# Substitutions in a nanobody designed against a bacterial HTH cro/C1-type domain-containing protein

The starting design, a 116-residue nanobody, sat against helices and adjoining loops of its target, a bacterial HTH cro/C1-type domain-containing protein. All structures and binding effects described here were computed, not measured.

Target: MRLREIFGTNLRRLRHASGLSQEELAHRAGINRNYVGLLERAANSPTLDTIERLAEELAVDPVRFFEKPGGR

Starting design: QVQLQESGGGLVQAGGSLRLSCAASGNLSSFFFLGWYRQAPGKEREFVAGIFLKYTGEADSVKGRFTISRDNAKNTVYLQMNSLKPEDTAVYYCAAASESSDFAYWGQGTQVTVSS

Residues were numbered sequentially along each chain, not by an antibody scheme. Binder Phe32 and Phe33 in CDR1 and Phe52 in CDR2 covered a largely hydrophobic surface including target Leu3, Leu48 and Phe66. CDR3 ran along the target's N-terminus, while framework Tyr37 hydrogen-bonded to the backbone of target Phe66.

## 1. Positions 52 and 103

The first step put valine in place of Phe52, which touched target Leu48, Ile51, Glu52, Pro62, Val63 and Phe66, and glutamate in place of CDR3's Phe103, which lay against target Arg2. Predicted affinity decreased. Valine no longer reached target Leu48, Ile51 or Glu52, and glutamate only grazed Arg2; either loss could have contributed.

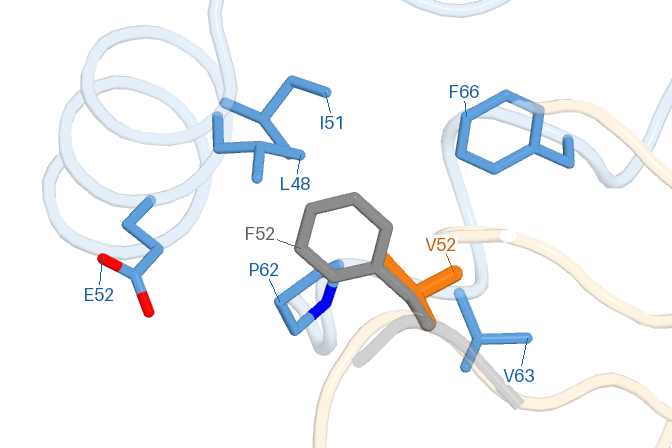
Valine in place of Phe52 near target Leu48, Ile51 and Phe66, with the old side chain gray, the new orange and the target blue. These views use one predicted model apiece and draw its polar contacts as dashes; the text counts only contacts that most of the models share.

## 2. Positions 51 and 104

Threonine was tried in place of both Ile51, which skimmed target Val63 from CDR2, and Ala104, whose CDR3 backbone hydrogen-bonded to target Met1. Predicted affinity was essentially unchanged, and neither substitution was kept. Both interactions survived, and Thr104 reached target Ile6 without evident net benefit.

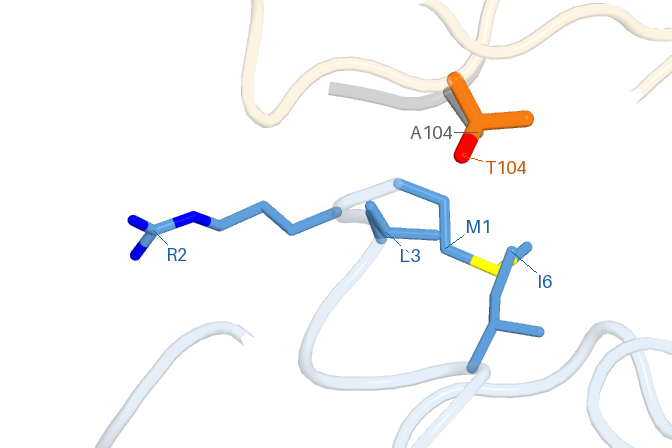
Threonine in place of Ala104, beside target Met1, Leu3 and Ile6.

## 3. Position 52

This step tested tyrosine in place of Phe52, whose ring spanned the target's helical surface. The variant was predicted to bind more weakly. Tyrosine touched the same residues, so contacts did not explain the result; its hydroxyl may have been costly to bury.

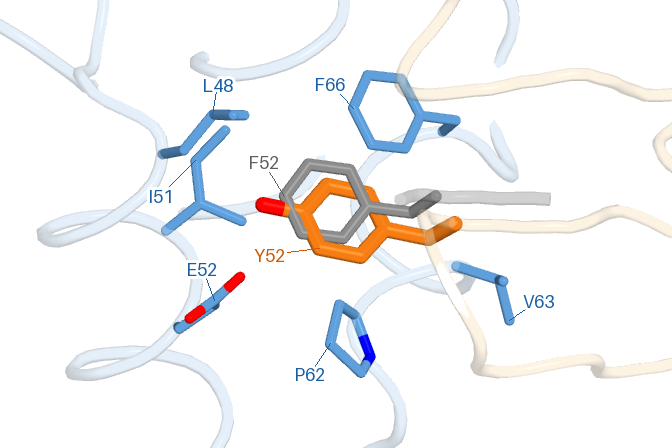
Tyrosine in place of Phe52, among target Ile51, Pro62 and Phe66.

## 4. Positions 55 and 102

Asparagine went in place of Tyr55, a CDR2 contact with target Pro62, and glycine in place of Asp102 in CDR3. The aspartate formed salt bridges with target Arg2 and Arg4 and hydrogen bonds with Ser45 and the Leu3 backbone. Predicted affinity stayed about level, and the starting design remained the current lead. Asn55 made only faint contact, and Gly102 kept just the backbone bond, suggesting that the salt bridges were dispensable here.

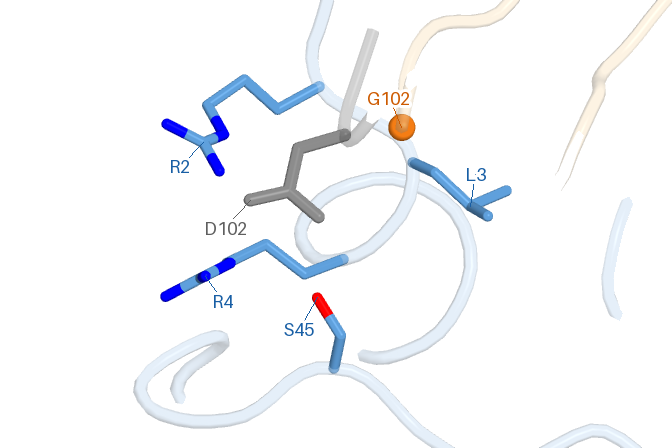
Glycine in place of Asp102, with target Arg2, Leu3, Arg4 and Ser45.

## 5. Positions 52 and 102

Isoleucine in place of Phe52, on the target's hydrophobic patch, accompanied glutamate in place of Asp102, which engaged its N-terminal arginines. A decrease in predicted affinity followed. Isoleucine lost target Leu48 and Glu52, while glutamate kept the salt bridges but lost the hydrogen bonds to Leu3 and Ser45. Either substitution may have been responsible.

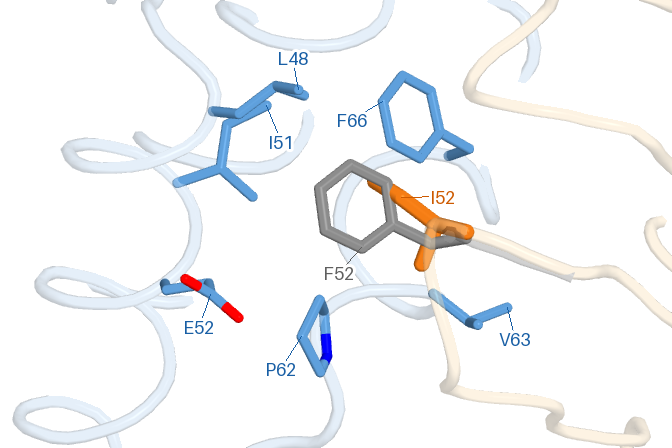
Isoleucine in place of Phe52, near target Leu48, Glu52 and Phe66.

## 6. Positions 56 and 103

The next variant carried isoleucine in place of Thr56, a marginal CDR2 neighbor of target Val63, and tyrosine in place of Phe103, against target Arg2. It was predicted to bind more tightly and became the current lead. Tyr103 touched both target Met1 and Arg2, whereas Ile56 stayed peripheral. Fuller coverage of the N-terminus possibly helped, although neither substitution was tested alone.

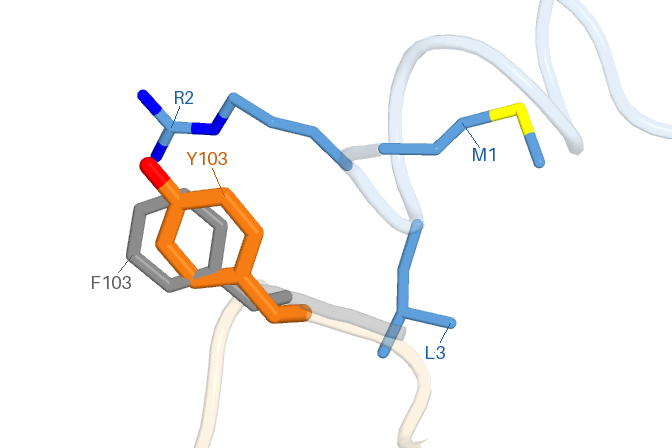
Tyrosine in place of Phe103, beside target Met1, Arg2 and Leu3.

## 7. Position 52

Valine in place of Phe52, the ring bridging target Leu48 and Phe66, was now tested by itself. Predicted affinity decreased sharply. Target Leu48, Ile51 and Glu52 again fell out of this position's reach, although binder Leu53 settled against Leu48. The short side chain apparently covered too little of the patch.

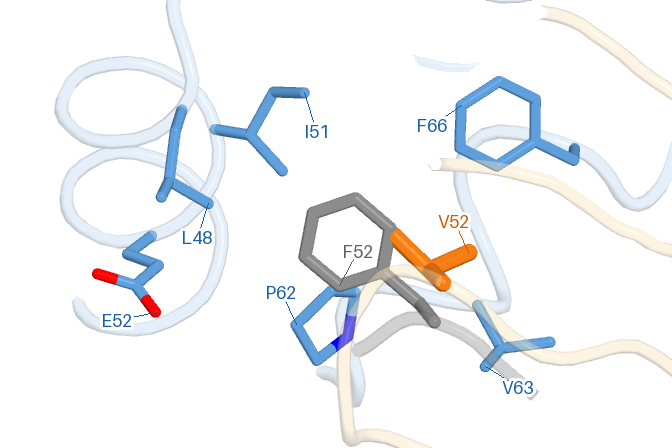
Valine in place of Phe52, with target Leu48, Ile51 and Glu52.

## 8. Positions 33 and 51

Arginine was introduced in place of Phe33, which rested on target Phe66, and leucine in place of binder Ile51, at the edge of target Val63. The design was predicted to bind much more weakly. No reliable binding arrangement emerged, leaving its contacts unknown. A charge on the hydrophobic face was a plausible cause, but was not isolated.

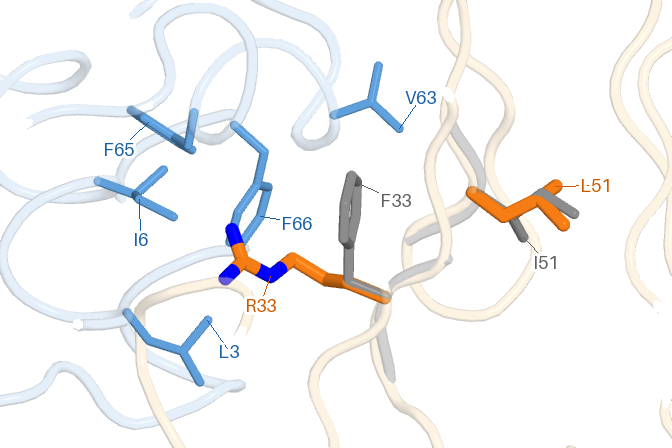
Arginine in place of Phe33 and leucine in place of Ile51, overlaid on the earlier pose near target Val63 and Phe66.

## 9. Positions 32 and 53

This step combined tryptophan in place of Phe32, which touched target Leu3, Leu48 and Phe66, with serine in place of Leu53, which brushed target Leu48 and Glu52. Predicted affinity decreased greatly. Tryptophan met target Leu48 and Ile51 but left Leu3 and Phe66, while serine remained marginal. Binder Tyr55 lost its hydrogen bond to target Glu52, and binder Glu99 lost Leu48. The larger ring may have disturbed the fit.

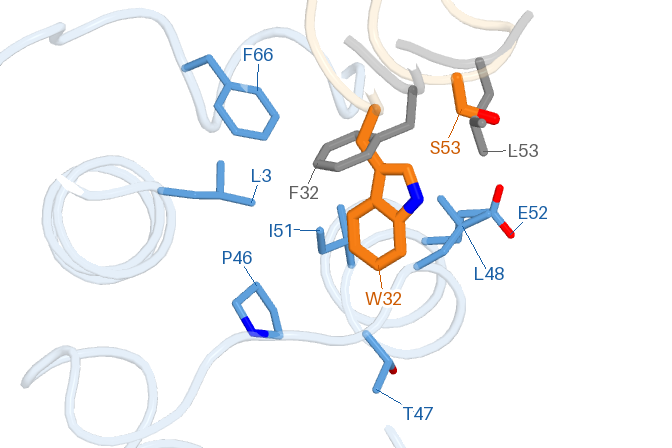
Tryptophan in place of Phe32 and serine in place of Leu53, near target Leu3, Leu48 and Phe66.

## 10. Position 97

Lysine went in place of Ala97, a small CDR3 residue against target Leu3. Much weaker binding was predicted. Lysine scarcely engaged Leu3, binder Phe32 shifted from target Leu3 and Phe66 to Ile51, and the hydrogen bond from binder Tyr55 disappeared. The site probably could not accommodate a long, charged side chain.

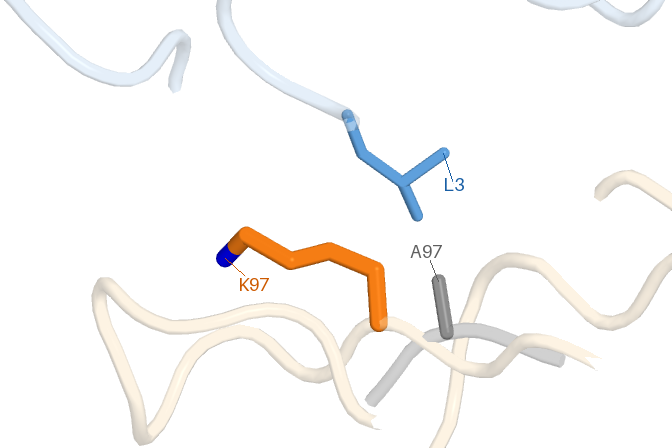
Lysine in place of Ala97, beside target Leu3.

## 11. Positions 33 and 97

Aspartate in place of Phe33 and tryptophan in place of Ala97 changed residues touching target Phe66 and Leu3, respectively. Predicted affinity fell steeply, and the complex could not be modelled with confidence. Buried charge, crowding or both might have been responsible.

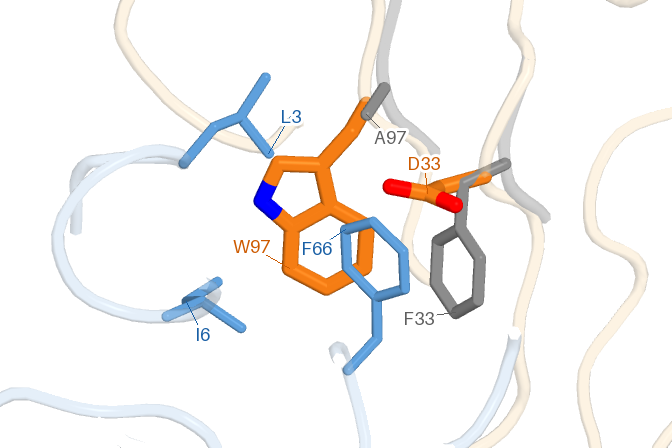
Tryptophan in place of Ala97 and aspartate in place of Phe33, overlaid on the earlier pose near target Leu3, Ile6 and Phe66.

## 12. Positions 55 and 102

Arginine was tried in place of Tyr55, which contacted target Glu52 and Pro62, with tyrosine in place of Asp102, the partner of target Arg2, Leu3 and Arg4. This variant was predicted to bind more weakly. Arg55 formed a salt bridge with Glu52, while Tyr102 kept only the backbone bond to Leu3. Since step 4 had tolerated losing the aspartate's salt bridges, their absence was an incomplete explanation.

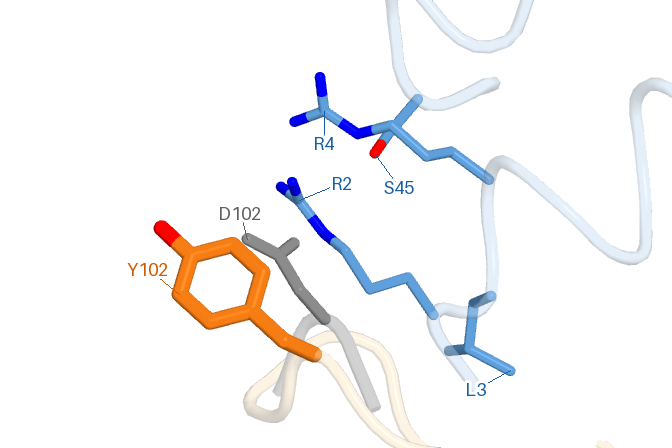
Tyrosine in place of Asp102, with target Arg2, Leu3 and Arg4.

## 13. Position 104

Phenylalanine was put in place of Ala104, which in the current lead lay only loosely against target Met1, Leu3 and Ile6. Predicted affinity increased, and the substitution was carried forward. The ring contacted target Leu3, Ile6 and Phe66, the backbone hydrogen-bonded to Met1, and binder Asp102 engaged target Arg4 more fully. Phenylalanine probably filled hydrophobic space that alanine and threonine were too small to occupy.

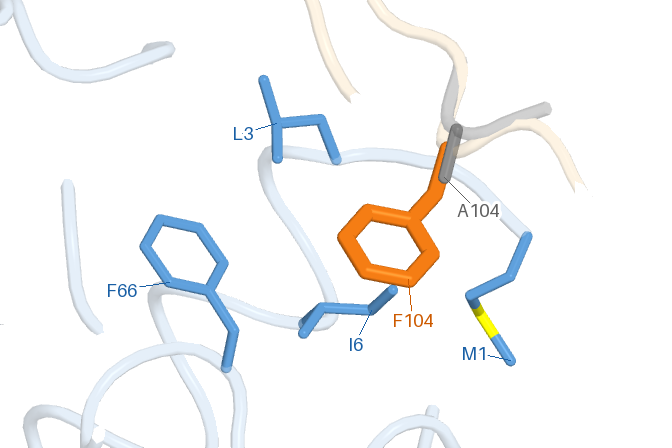
Phenylalanine in place of Ala104, among target Met1, Leu3, Ile6 and Phe66.

## 14. Positions 57 and 103

Tyrosine in place of Gly57, a CDR2 residue just within reach of target Asp61 and Val63, was paired with glutamate in place of Tyr103, which touched target Arg2. The result was predicted to bind more tightly and became the current lead. Tyr57 lay across target Asp61, Val63 and Arg64. Glu103 merely grazed target Leu3, and binder Phe104 lost its backbone bond to Met1. The added aromatic surface seemed the likelier contributor, though the effects were not separated.

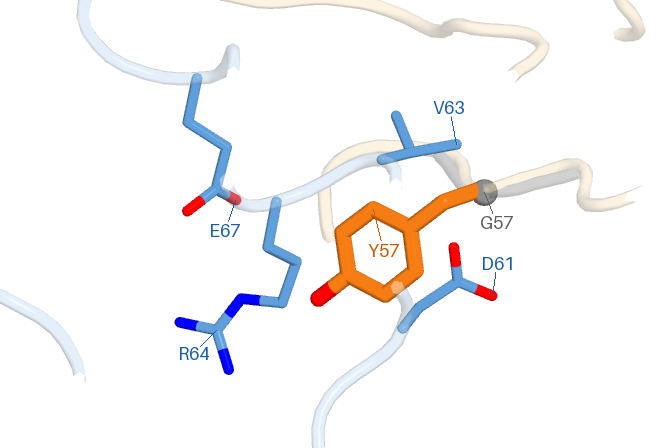
Tyrosine in place of Gly57, beside target Asp61, Val63 and Arg64.

## 15. Positions 52 and 99

Valine in place of Phe52, on the target's helical patch, was combined with arginine in place of Glu99, a CDR3 contact with target Leu48. Predicted affinity decreased. Valine retained only target Val63 and Phe66, arginine hydrogen-bonded to the backbone of target Pro46, and binder Ala97 and Phe104 lost target Leu3. Given step 7, removing the ring probably contributed.

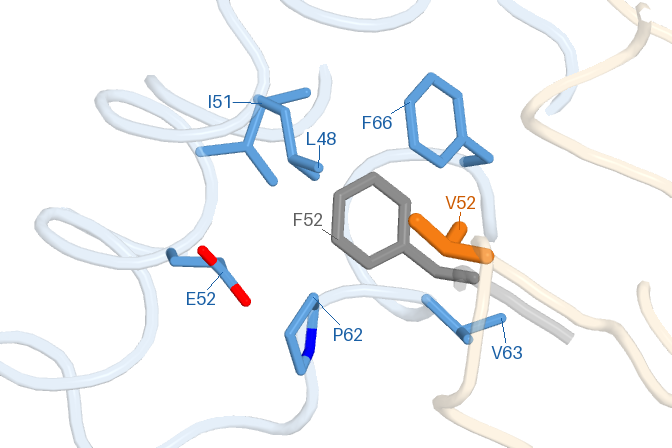
Valine in place of Phe52, near target Pro62, Val63 and Phe66.

## 16. Positions 55 and 102

Phenylalanine went in place of Tyr55, which hydrogen-bonded to target Glu52, and asparagine in place of Asp102, which paired with target Arg2 and Arg4. Weaker binding was predicted. Phe55 touched only target Pro62, while Asn102 kept hydrogen bonds to target Leu3 and Ser45 but no salt bridges. These polar losses may have mattered in this lead, although similar ones were tolerated in step 4.

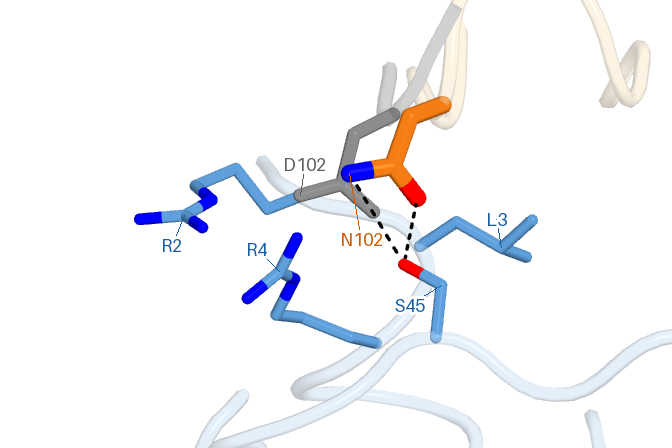
Asparagine in place of Asp102, with target Arg2, Arg4 and Ser45.

## The resulting design and the target's preferences

The best design came from step 14 and was predicted to bind much more tightly than the start, through a confidently modelled interface. It carried Ile56, Tyr57, Glu103 and Phe104.

Final design: QVQLQESGGGLVQAGGSLRLSCAASGNLSSFFFLGWYRQAPGKEREFVAGIFLKYIYEADSVKGRFTISRDNAKNTVYLQMNSLKPEDTAVYYCAAASESSDEFYWGQGTQVTVSS

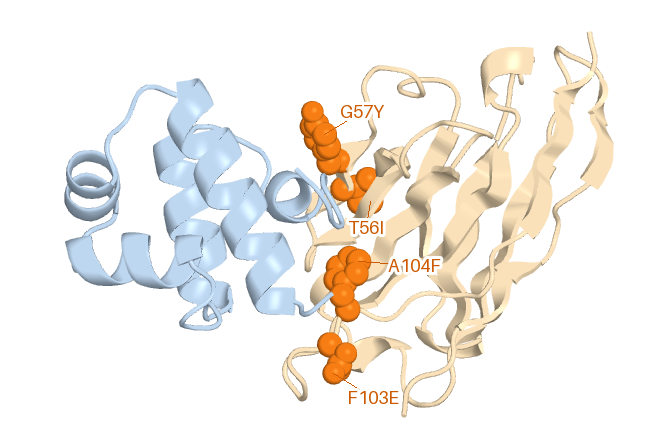
The final complex, with the target pale blue, the binder pale orange and side chains differing from the start as orange spheres.

The predictions favored aromatic coverage of the target's hydrophobic surface. The clearest cases were binder Phe52, across the helices, and Phe104, against target Leu3 and Ile6, together with a small residue at binder position 97. Paired substitutions gave less direct support for binder Phe32, Phe33 and Tyr57. Binder Tyr55 and Asp102 supplied polar contacts to target Glu52 and the N-terminal arginines, though their importance appeared to depend on context.

The predictions disfavored smaller aliphatic residues or tyrosine at binder position 52 and lysine at 97. Variants carrying charge at 33, or tryptophan at 32 or 97, also fared poorly, although each included a second substitution.